A heme-binding site poses a mixed chemical problem: a binder has to fill a greasy pocket while satisfying the histidines and charged side chains around it. The target here is a cytochrome b5 heme-binding domain-containing protein from Rhabditida. All structures and effects come from computed models, not measurements.

Target sequence: MTNEKYFSIDEVNLHKYPDDIWLIKDGKVYNLTCYYKSHPGGDAMLKYAGKDISIVINNVVAHGFSREFIENKLSELYIGKIK

Starting antibody Fv: VH: QVQLQESGPGLVKPSETLSLTCTVSGGSISSSSYSWGWIRQPPGKGLEWIGSIYSNGNTLYNPSLKSRVTISVDTSKNQFSLKMNSMTAADTAVYYCARGYGGDEFDLFAFLSSYFDYWGQGTLVTVSS VL: QSALTQPPSVSGAPGQRVAISCTGSSANTGGLYLIHWYQQLPRTAPKLLIYGDSKRPSGVPDRFSGSQSGTSASLVITGLQPEDEADYFCQSFDTISLAQVFGTGTKVTVL

Structure prediction before any mutation:
């Protein structure tokens, strides 16, 4: 994709199922569907599906998780921004 | 089947350092699928998570205890350990080691949903002069 | 005080249904994190009973079930048996204390 895509929060909230999982972080939208299928923590991903996880991620980074590592992983799944 | 066993002193003097070791058998402590935790239970009270060590080397601690706790691993002995400084009578408890789910920073969501599927039998640590 | 509150005790006769609630001190545990449950028999270590809100590990009877709705989670025991007399704890990650947190515990008595 050469153009930036924009989504409403309501659009992202529709993507909350095992075969169609989107998340919001810091105004950015990510498609985790393929990551969910291969990830052992998939139940946790489904619980957060269609939601903004920024506060949760900031909390775990405060406990020593690498922000750079988390953001590098998420960058592979980026699909657009919140309006 | 994985088994965990705590070992260490049952009596610690006030202000001294507690040192406990958990020996893992029937599985590898180096497995990227699991994390390794310490939980304590004061007599007649509930459970308190102390901290966990993950396969990526991250150690996460209960913030209420973080300033005096260190968790480490010895892969050659298939063991992980707890050190807790500045012990007081309030630290008297049964100390459990346990296996948790989730192994590295890549498994962020597994960390957020962590549970403990195998527990050691626990060891009573009394803090008394 | 724990971020996860449970009733101190519940009781039932053999064969009856009992339910144990697990309630966060705020909305922070009620919709975003998975709840797990442990059984602790007298003078023994806790044993994982339910994980991921509702999943049972191998070997846990199907008379134990878990669920979550809103700000609260529930463990249900149907067909209550004498060996179910134990302490039960819920557990979740808590964004306020930034820790894995166990509930206050519930003693189940079989009458």
């Amino acid at each position: 994709m050469t153009n930036e895509k924009y989504f409403s929060i309501d659009e992202v909230n529709l993507h909350k199922y095992p075969d169609d999982i989107w998340l919001i972080k810091d105004g950015k939208v990510y498609n985790l569907t393929c990551y969910y299928k291969s990830h052992p923590g998939g139940d946790a991903m489904l619980k957060y599906a269609g939601k903004d996880i920024s506060i949760v991620i900031n909390n775990v980074v405060a406990h020593g998780f690498s922000r750079e590592f988390i953001e590098n992983k998420l960058s592979e799944l980026y699909i657009g921004k919140i309006k | 089947q994985v088994q965990l066993q705590e070992s260490g002193p049952g009596l610690v003097k006030p202000s001294e350092t507690l040192s406990l070791t958990c020996t893992v058998s029937g599985g590898s402590i180096s497995s990227s699928s699991y994390s390794w935790g310490w939980i304590r239970q004061p007599p007649g009270k509930g459970l308190e998570w102390i901290g966990s060590i993950y396969s990526n080397g991250n150690t996460l601690y209960n913030p209420s205890l973080k300033s005096r706790v260190t968790i480490s691993v010895d892969t050659s002995k298939n063991q992980f350990s707890l050190k807790m400084n500045s012990m007081t009578a309030a630290d008297t408890a049964v100390y459990y080691c346990a296996r948790g789910y989730g192994g590295d920073e890549f498994d962020l969501f597994a960390f957020l949903s962590s549970y403990f599927d195998y527990w050691g039998q626990g060891t009573l640590v009394t803090v008394s002069s | 005080q724990s971020a996860l509150t449970q009733p101190p005790s519940v009781s039932g006769a053999p064969g009856q249904r009992v339910a144990i609630s697990c309630t966060g001190s705020s909305a922070n545990t009620g919709g975003l994190y998975l709840i797990h449950w442990y059984q602790q028999l007298p003078r023994t270590a806790p044993k994982l009973l339910i994980y991921g809100d509702s999943k049972r590990p191998s070997g846990v009877p199907d008379r134990f079930s878990g669920s979550q709705s809103g700000t609260s989670a529930s463990l249900v025991i149907t067909g209550l048996q004498p060996e179910d007399e134990a302490d039960y704890f819920c557990q979740s990650f808590d964004t306020i204390s930034l820790a894995q947190v166990f509930g206050t515990g519930t003693k189940v008595t079989v009458l």

Numbering is sequential along each chain, and residues without a heavy-chain or light-chain label belong to the target. At the start, CDR-H3 supplies most of the nonpolar contact, while the light chain meets D43, K47 and Y48. Each variant is built on, and compared with, the best design so far, called the working design.

## Variant 1

Carrying heavy-chain F111→W + light-chain T95→N, the binder is predicted to roughly match the working design. The larger CDR-H3 ring covers the same V60 and F65, while the CDR-L3 residue goes from grazing N59 to resting on V56. Neither edit is kept.

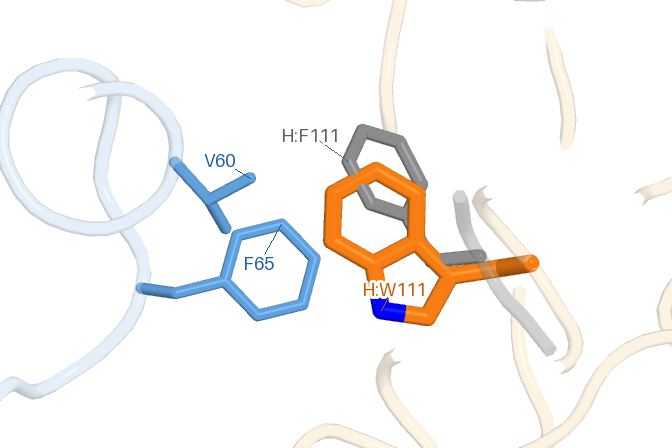
Heavy-chain F111→W beside V60 and F65, with the old side chain gray, the new one orange and target residues blue. In every panel, a dashed line is a polar contact in that particular model; the text goes by what most predictions agree on, which may be fewer bonds.

## Variant 2

Heavy-chain G100→Q is flagged as probably neutral for predicted affinity. Neither residue makes lasting target contact from this CDR-H3 position, so the glycine stays.

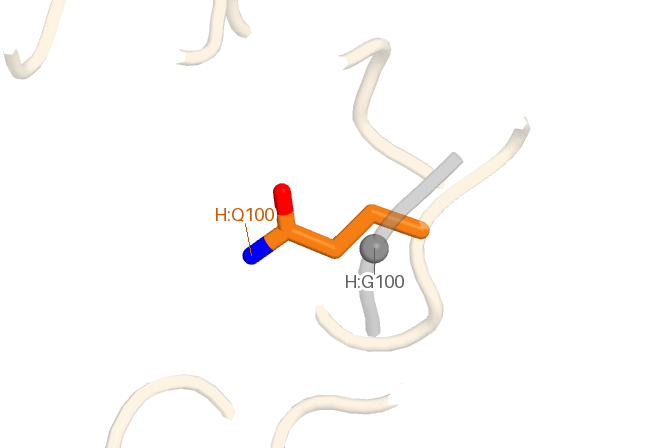
Heavy-chain G100→Q, with no target residue near enough to draw.

## Variant 3

Our model estimates that heavy-chain L112→R + light-chain K55→I diminishes binding. The CDR-H3 leucine lies against Y48 and V56, and the CDR-L2 lysine forms a salt bridge with D43. The variant cannot be placed reliably, but a charge on a nonpolar patch and a lost ion pair are both plausible costs. Both edits are dropped.

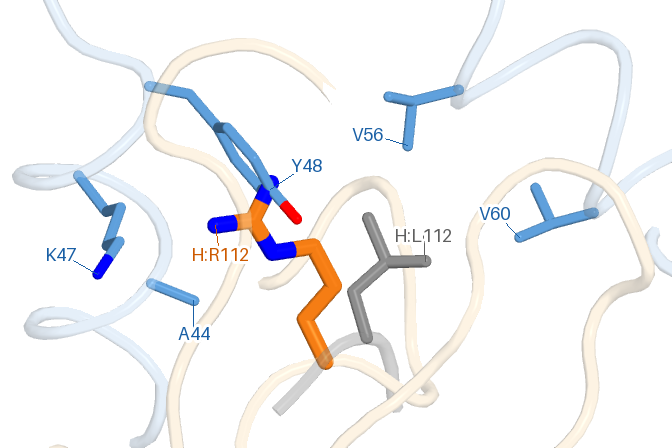
Heavy-chain L112→R, overlaid on the earlier pose, near Y48, V56 and V60.

## Variant 4

Checked in silico, heavy-chain L60→D + light-chain Y33→R looks like a wash. In CDR-H2, aspartate gives up F65 but hydrogen-bonds to H63, which heavy-chain F111 now also touches. In CDR-L1, packing against Y48 gives way to a backbone hydrogen bond with K47. These trades may cancel, and neither is adopted.

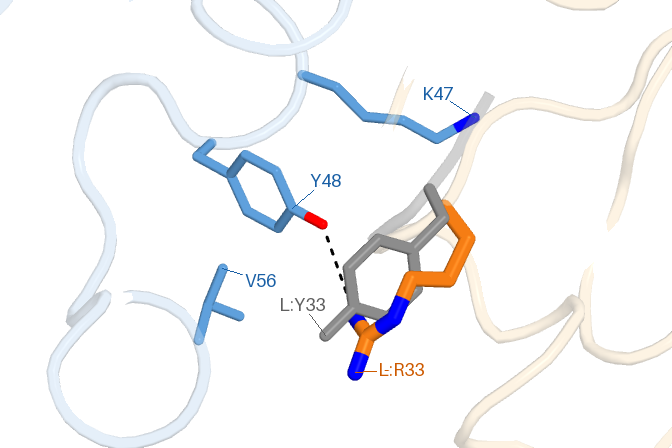
Light-chain Y33→R near K47, Y48 and V56.

## Variant 5

If heavy-chain N58→L were made, binding would be expected to improve. The CDR-H2 asparagine only brushes G64 and F65, whereas leucine settles against F65. A nonpolar side chain probably suits that ring better than an amide does. The edit enters the working design.

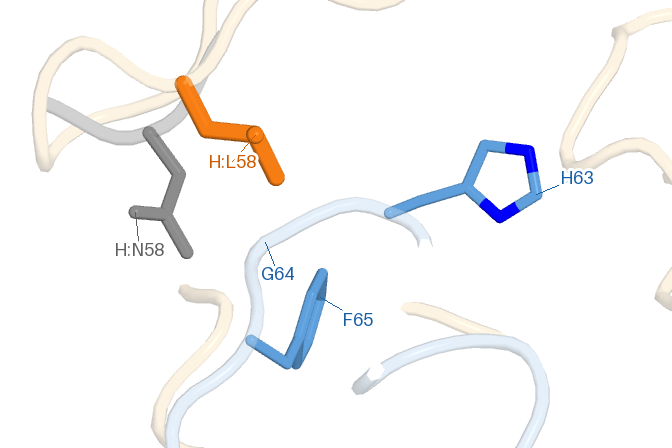
Heavy-chain N58→L beside H63, G64 and F65.

## Variant 6

The binder is changed by light-chain I96→T, and the predicted result is weaker binding. This CDR-L3 isoleucine hardly reaches N59 and the variant's pose is uncertain, so the contacts do not explain the loss. Isoleucine stays.

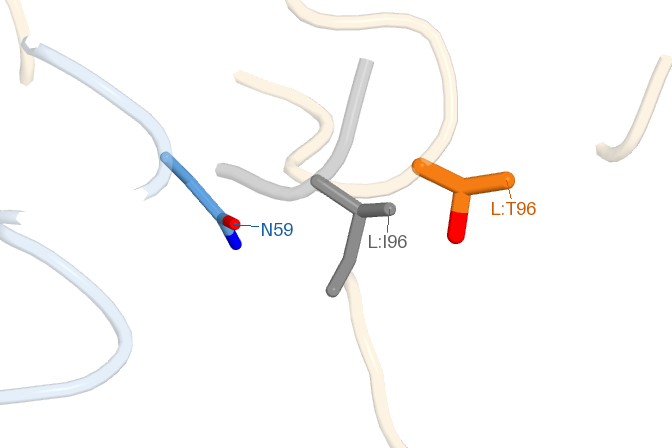
Light-chain I96→T near N59.

## Variant 7

With heavy-chain F106→Y + heavy-chain L112→A, the modelled interaction is far weaker than the working design's. No dependable pose emerges. Tyrosine adds a hydroxyl to the ring that meets F69, and alanine removes most of the side chain covering Y48 and V56. Variant 3 also loses this leucine, which suggests it matters, though neither isolates it. The pair is discarded.

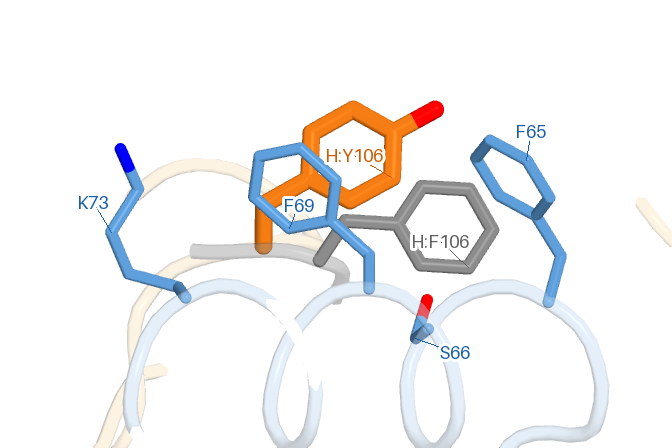
Heavy-chain F106→Y near F65, F69 and K73.

## Variant 8

Heavy-chain D104→N + light-chain Y33→H is flagged for a possible gain in computed affinity. Before and after, the CDR-H3 residue has no persistent contact and the CDR-L1 residue merely skims K47. Elsewhere, heavy-chain E105 gains contact with F69 and a hydrogen bond to the S66 backbone, and heavy-chain L58 reaches G64. The benefit may be indirect, through loop positioning. Both edits are kept.

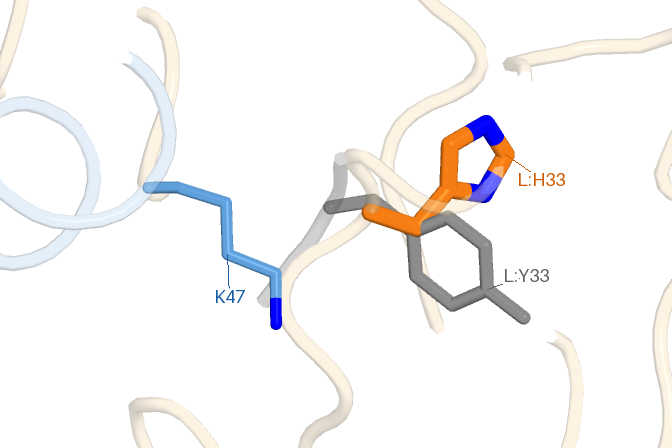
Light-chain Y33→H near K47.

## Variant 9

Our model estimates that heavy-chain F109→W + light-chain I96→R boosts binding. In CDR-H3, tryptophan retains the pocket contacts with L23, L32, A44, M45 and I53 and adds Y35. The CDR-L3 residue goes from faint contact with N59 and H63 to N59 alone. Fuller filling of the pocket is a plausible reason, but the edits are not separated. Both carry forward.

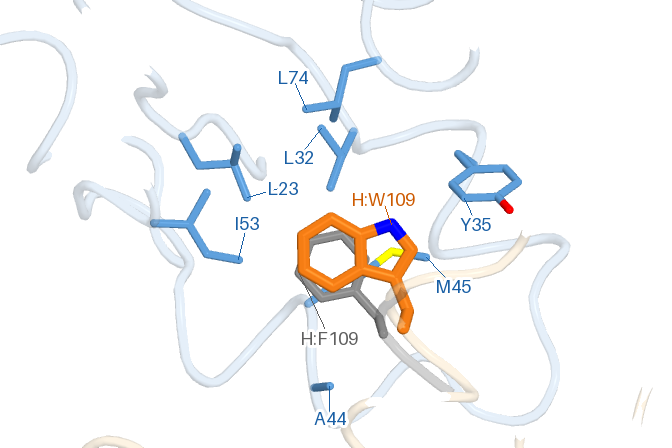
Heavy-chain F109→W among L23, L32, Y35, A44, M45 and I53.

## Variant 10

Checked in silico, heavy-chain D107→F + heavy-chain F111→Y looks like a severe downgrade, with no trustworthy pose. Phenylalanine cannot reproduce the aspartate's hydrogen bond to H39, and tyrosine brings a hydroxyl to the nonpolar contact with V60 and F65. Either could be costly, and both are rejected.

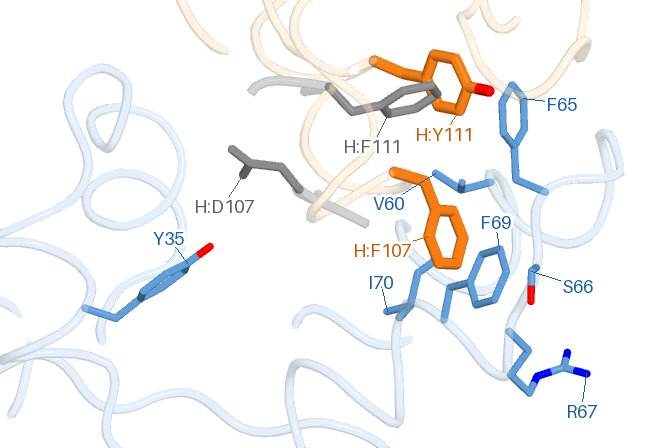
Heavy-chain D107→F + heavy-chain F111→Y, overlaid on the earlier pose, near Y35, V60, F65 and F69.

## Variant 11

If heavy-chain L58→R + heavy-chain S113→G were made, predicted binding would be badly compromised. Arginine hydrogen-bonds to the G64 backbone but leaves F65, as do heavy-chain Y54 and heavy-chain L60, and heavy-chain E105 loses its bond to S66. The serine only grazes G41 and A44, the glycine only A44. New CDR-H3 contacts with V60, H39 and G41 apparently cannot offset the losses around F65. Neither edit is kept.

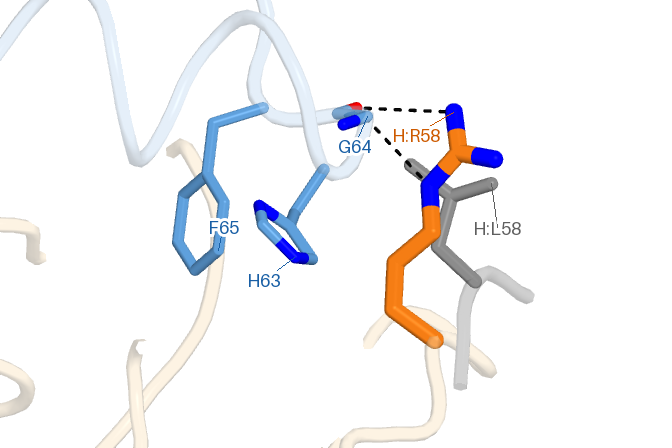
Heavy-chain L58→R beside H63, G64 and F65.

## Variant 12

The binder is changed by heavy-chain L58→Q + heavy-chain F111→G, and a large computed impairment follows. Glutamine puts a polar group where leucine meets G64 and F65, and glycine deletes the ring on V60 and F65. The pose is unresolved, so lost cover over F65 is only a likely cause. The working design stands.

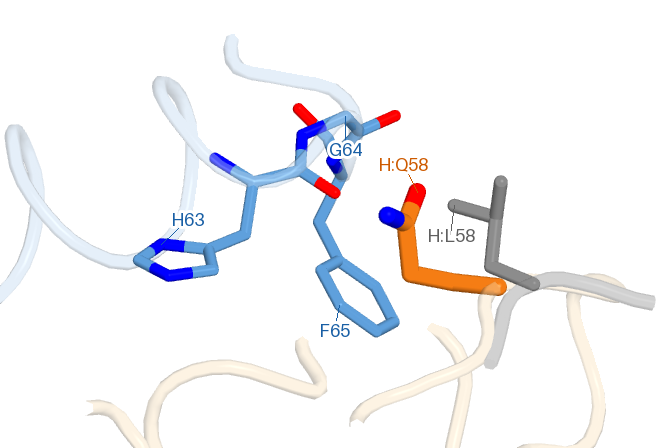
Heavy-chain L58→Q, overlaid on the earlier pose, beside H63, G64 and F65.

## Variant 13

Carrying heavy-chain L60→S + heavy-chain W109→L, the binder is predicted to hold the target far more weakly, and has no reliable placement. Serine offers H63 and F65 less surface, and leucine probably underfills the pocket. Since variant 4 tolerates a polar residue at heavy-chain position 60, suspicion falls more on losing the tryptophan. Both edits are dropped.

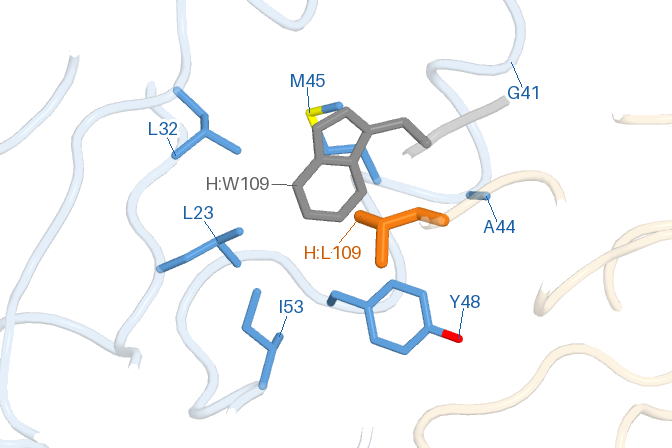
Heavy-chain W109→L among L23, L32, A44, M45 and I53.

## Variant 14

Light-chain L32→I + light-chain G52→D is flagged for a possibly large loss of modelled affinity. In CDR-L1, isoleucine keeps Y48 and adds a backbone hydrogen bond there, but loses K51. In CDR-L2, aspartate places a negative charge beside D43, which glycine scarcely touches. Repulsion may shift the binder: heavy-chain contacts with A44 and V60 are lost, one with Y48 appears, and those on F65 rearrange. The pair is set aside.

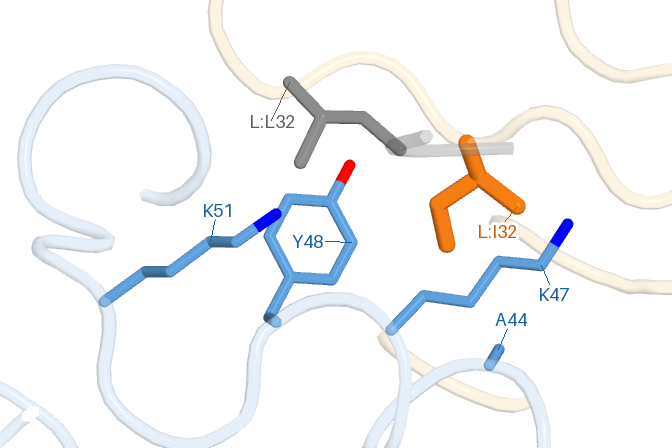
Light-chain L32→I near K47, Y48 and K51.

## Variant 15

Our model estimates that heavy-chain Y54→F + heavy-chain E105→T leaves binding about unchanged. The CDR-H2 ring comes off F65, as does heavy-chain L60. Threonine keeps F65 but loses the glutamate's contacts with S66, F69 and I70, while heavy-chain L108 trades I70 for V60. The contacts do not explain why this costs so little. Neither edit is adopted.

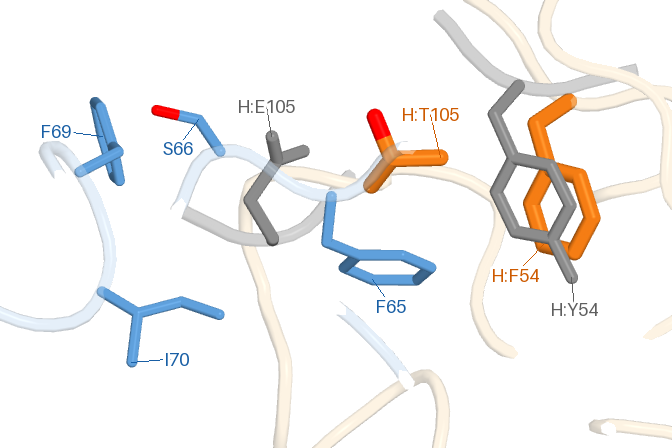
Heavy-chain Y54→F + heavy-chain E105→T near F65, S66, F69 and I70.

## Variant 16

Checked in silico, heavy-chain F106→V + light-chain H33→D looks like an upgrade. Valine holds F69 while releasing K73, and aspartate replaces a marginal K47 contact with a hydrogen bond to Y48. Light-chain L98 gains N59, and heavy-chain L58 loses G64. The new bond may outweigh the lost packing, though neither edit is tested alone. Both are kept.

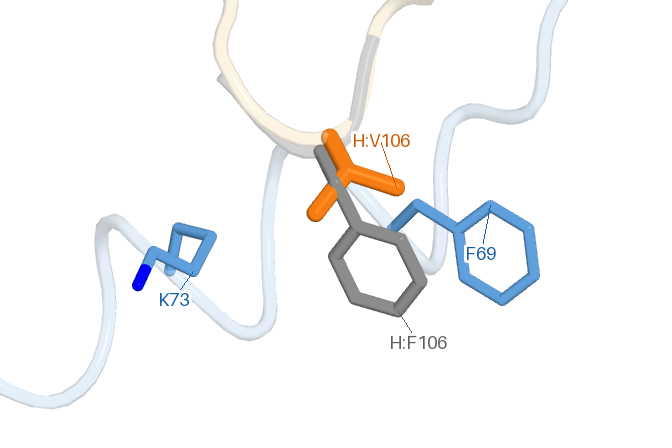
Heavy-chain F106→V beside F69 and K73.

## The resulting design

Variant 16 is the best overall, with predicted binding far better than at the start. Its net edits are heavy-chain N58→L + D104→N + F106→V + F109→W and light-chain Y33→D + I96→R.

Final sequence: VH: QVQLQESGPGLVKPSETLSLTCTVSGGSISSSSYSWGWIRQPPGKGLEWIGSIYSNGLTLYNPSLKSRVTISVDTSKNQFSLKMNSMTAADTAVYYCARGYGGNEVDLWAFLSSYFDYWGQGTLVTVSS VL: QSALTQPPSVSGAPGQRVAISCTGSSANTGGLDLIHWYQQLPRTAPKLLIYGDSKRPSGVPDRFSGSQSGTSASLVITGLQPEDEADYFCQSFDTRSLAQVFGTGTKVTVL

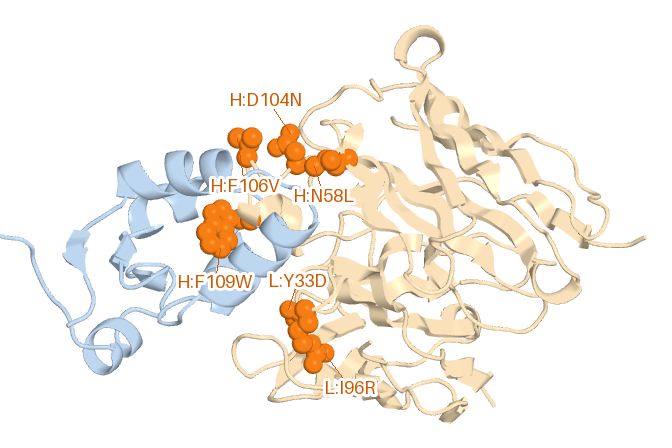
The final complex, with the target pale blue, the binder pale orange and side chains that differ from the start as orange spheres.

## What this target wants

The predictions favor a large aromatic at heavy-chain 109 to fill the pocket, supported by leucine at heavy-chain 112 on V56 and phenylalanine or tryptophan at heavy-chain 111 on V60 and F65. They also favor nonpolar cover for F65 from heavy-chain 58, where leucine is the only gain traced to a single edit. At heavy-chain 106, valine appears sufficient for F69.

Around this core, the favored design pairs heavy-chain D107 with H39, light-chain D33 with Y48, light-chain D53 with K47 and light-chain K55 with D43. Although the evidence comes from paired edits, the predictions argue against shrinking heavy-chain 109, 111 or 112, making heavy-chain 58 or 112 polar, removing the partners of H39 and D43, or placing an acid beside D43.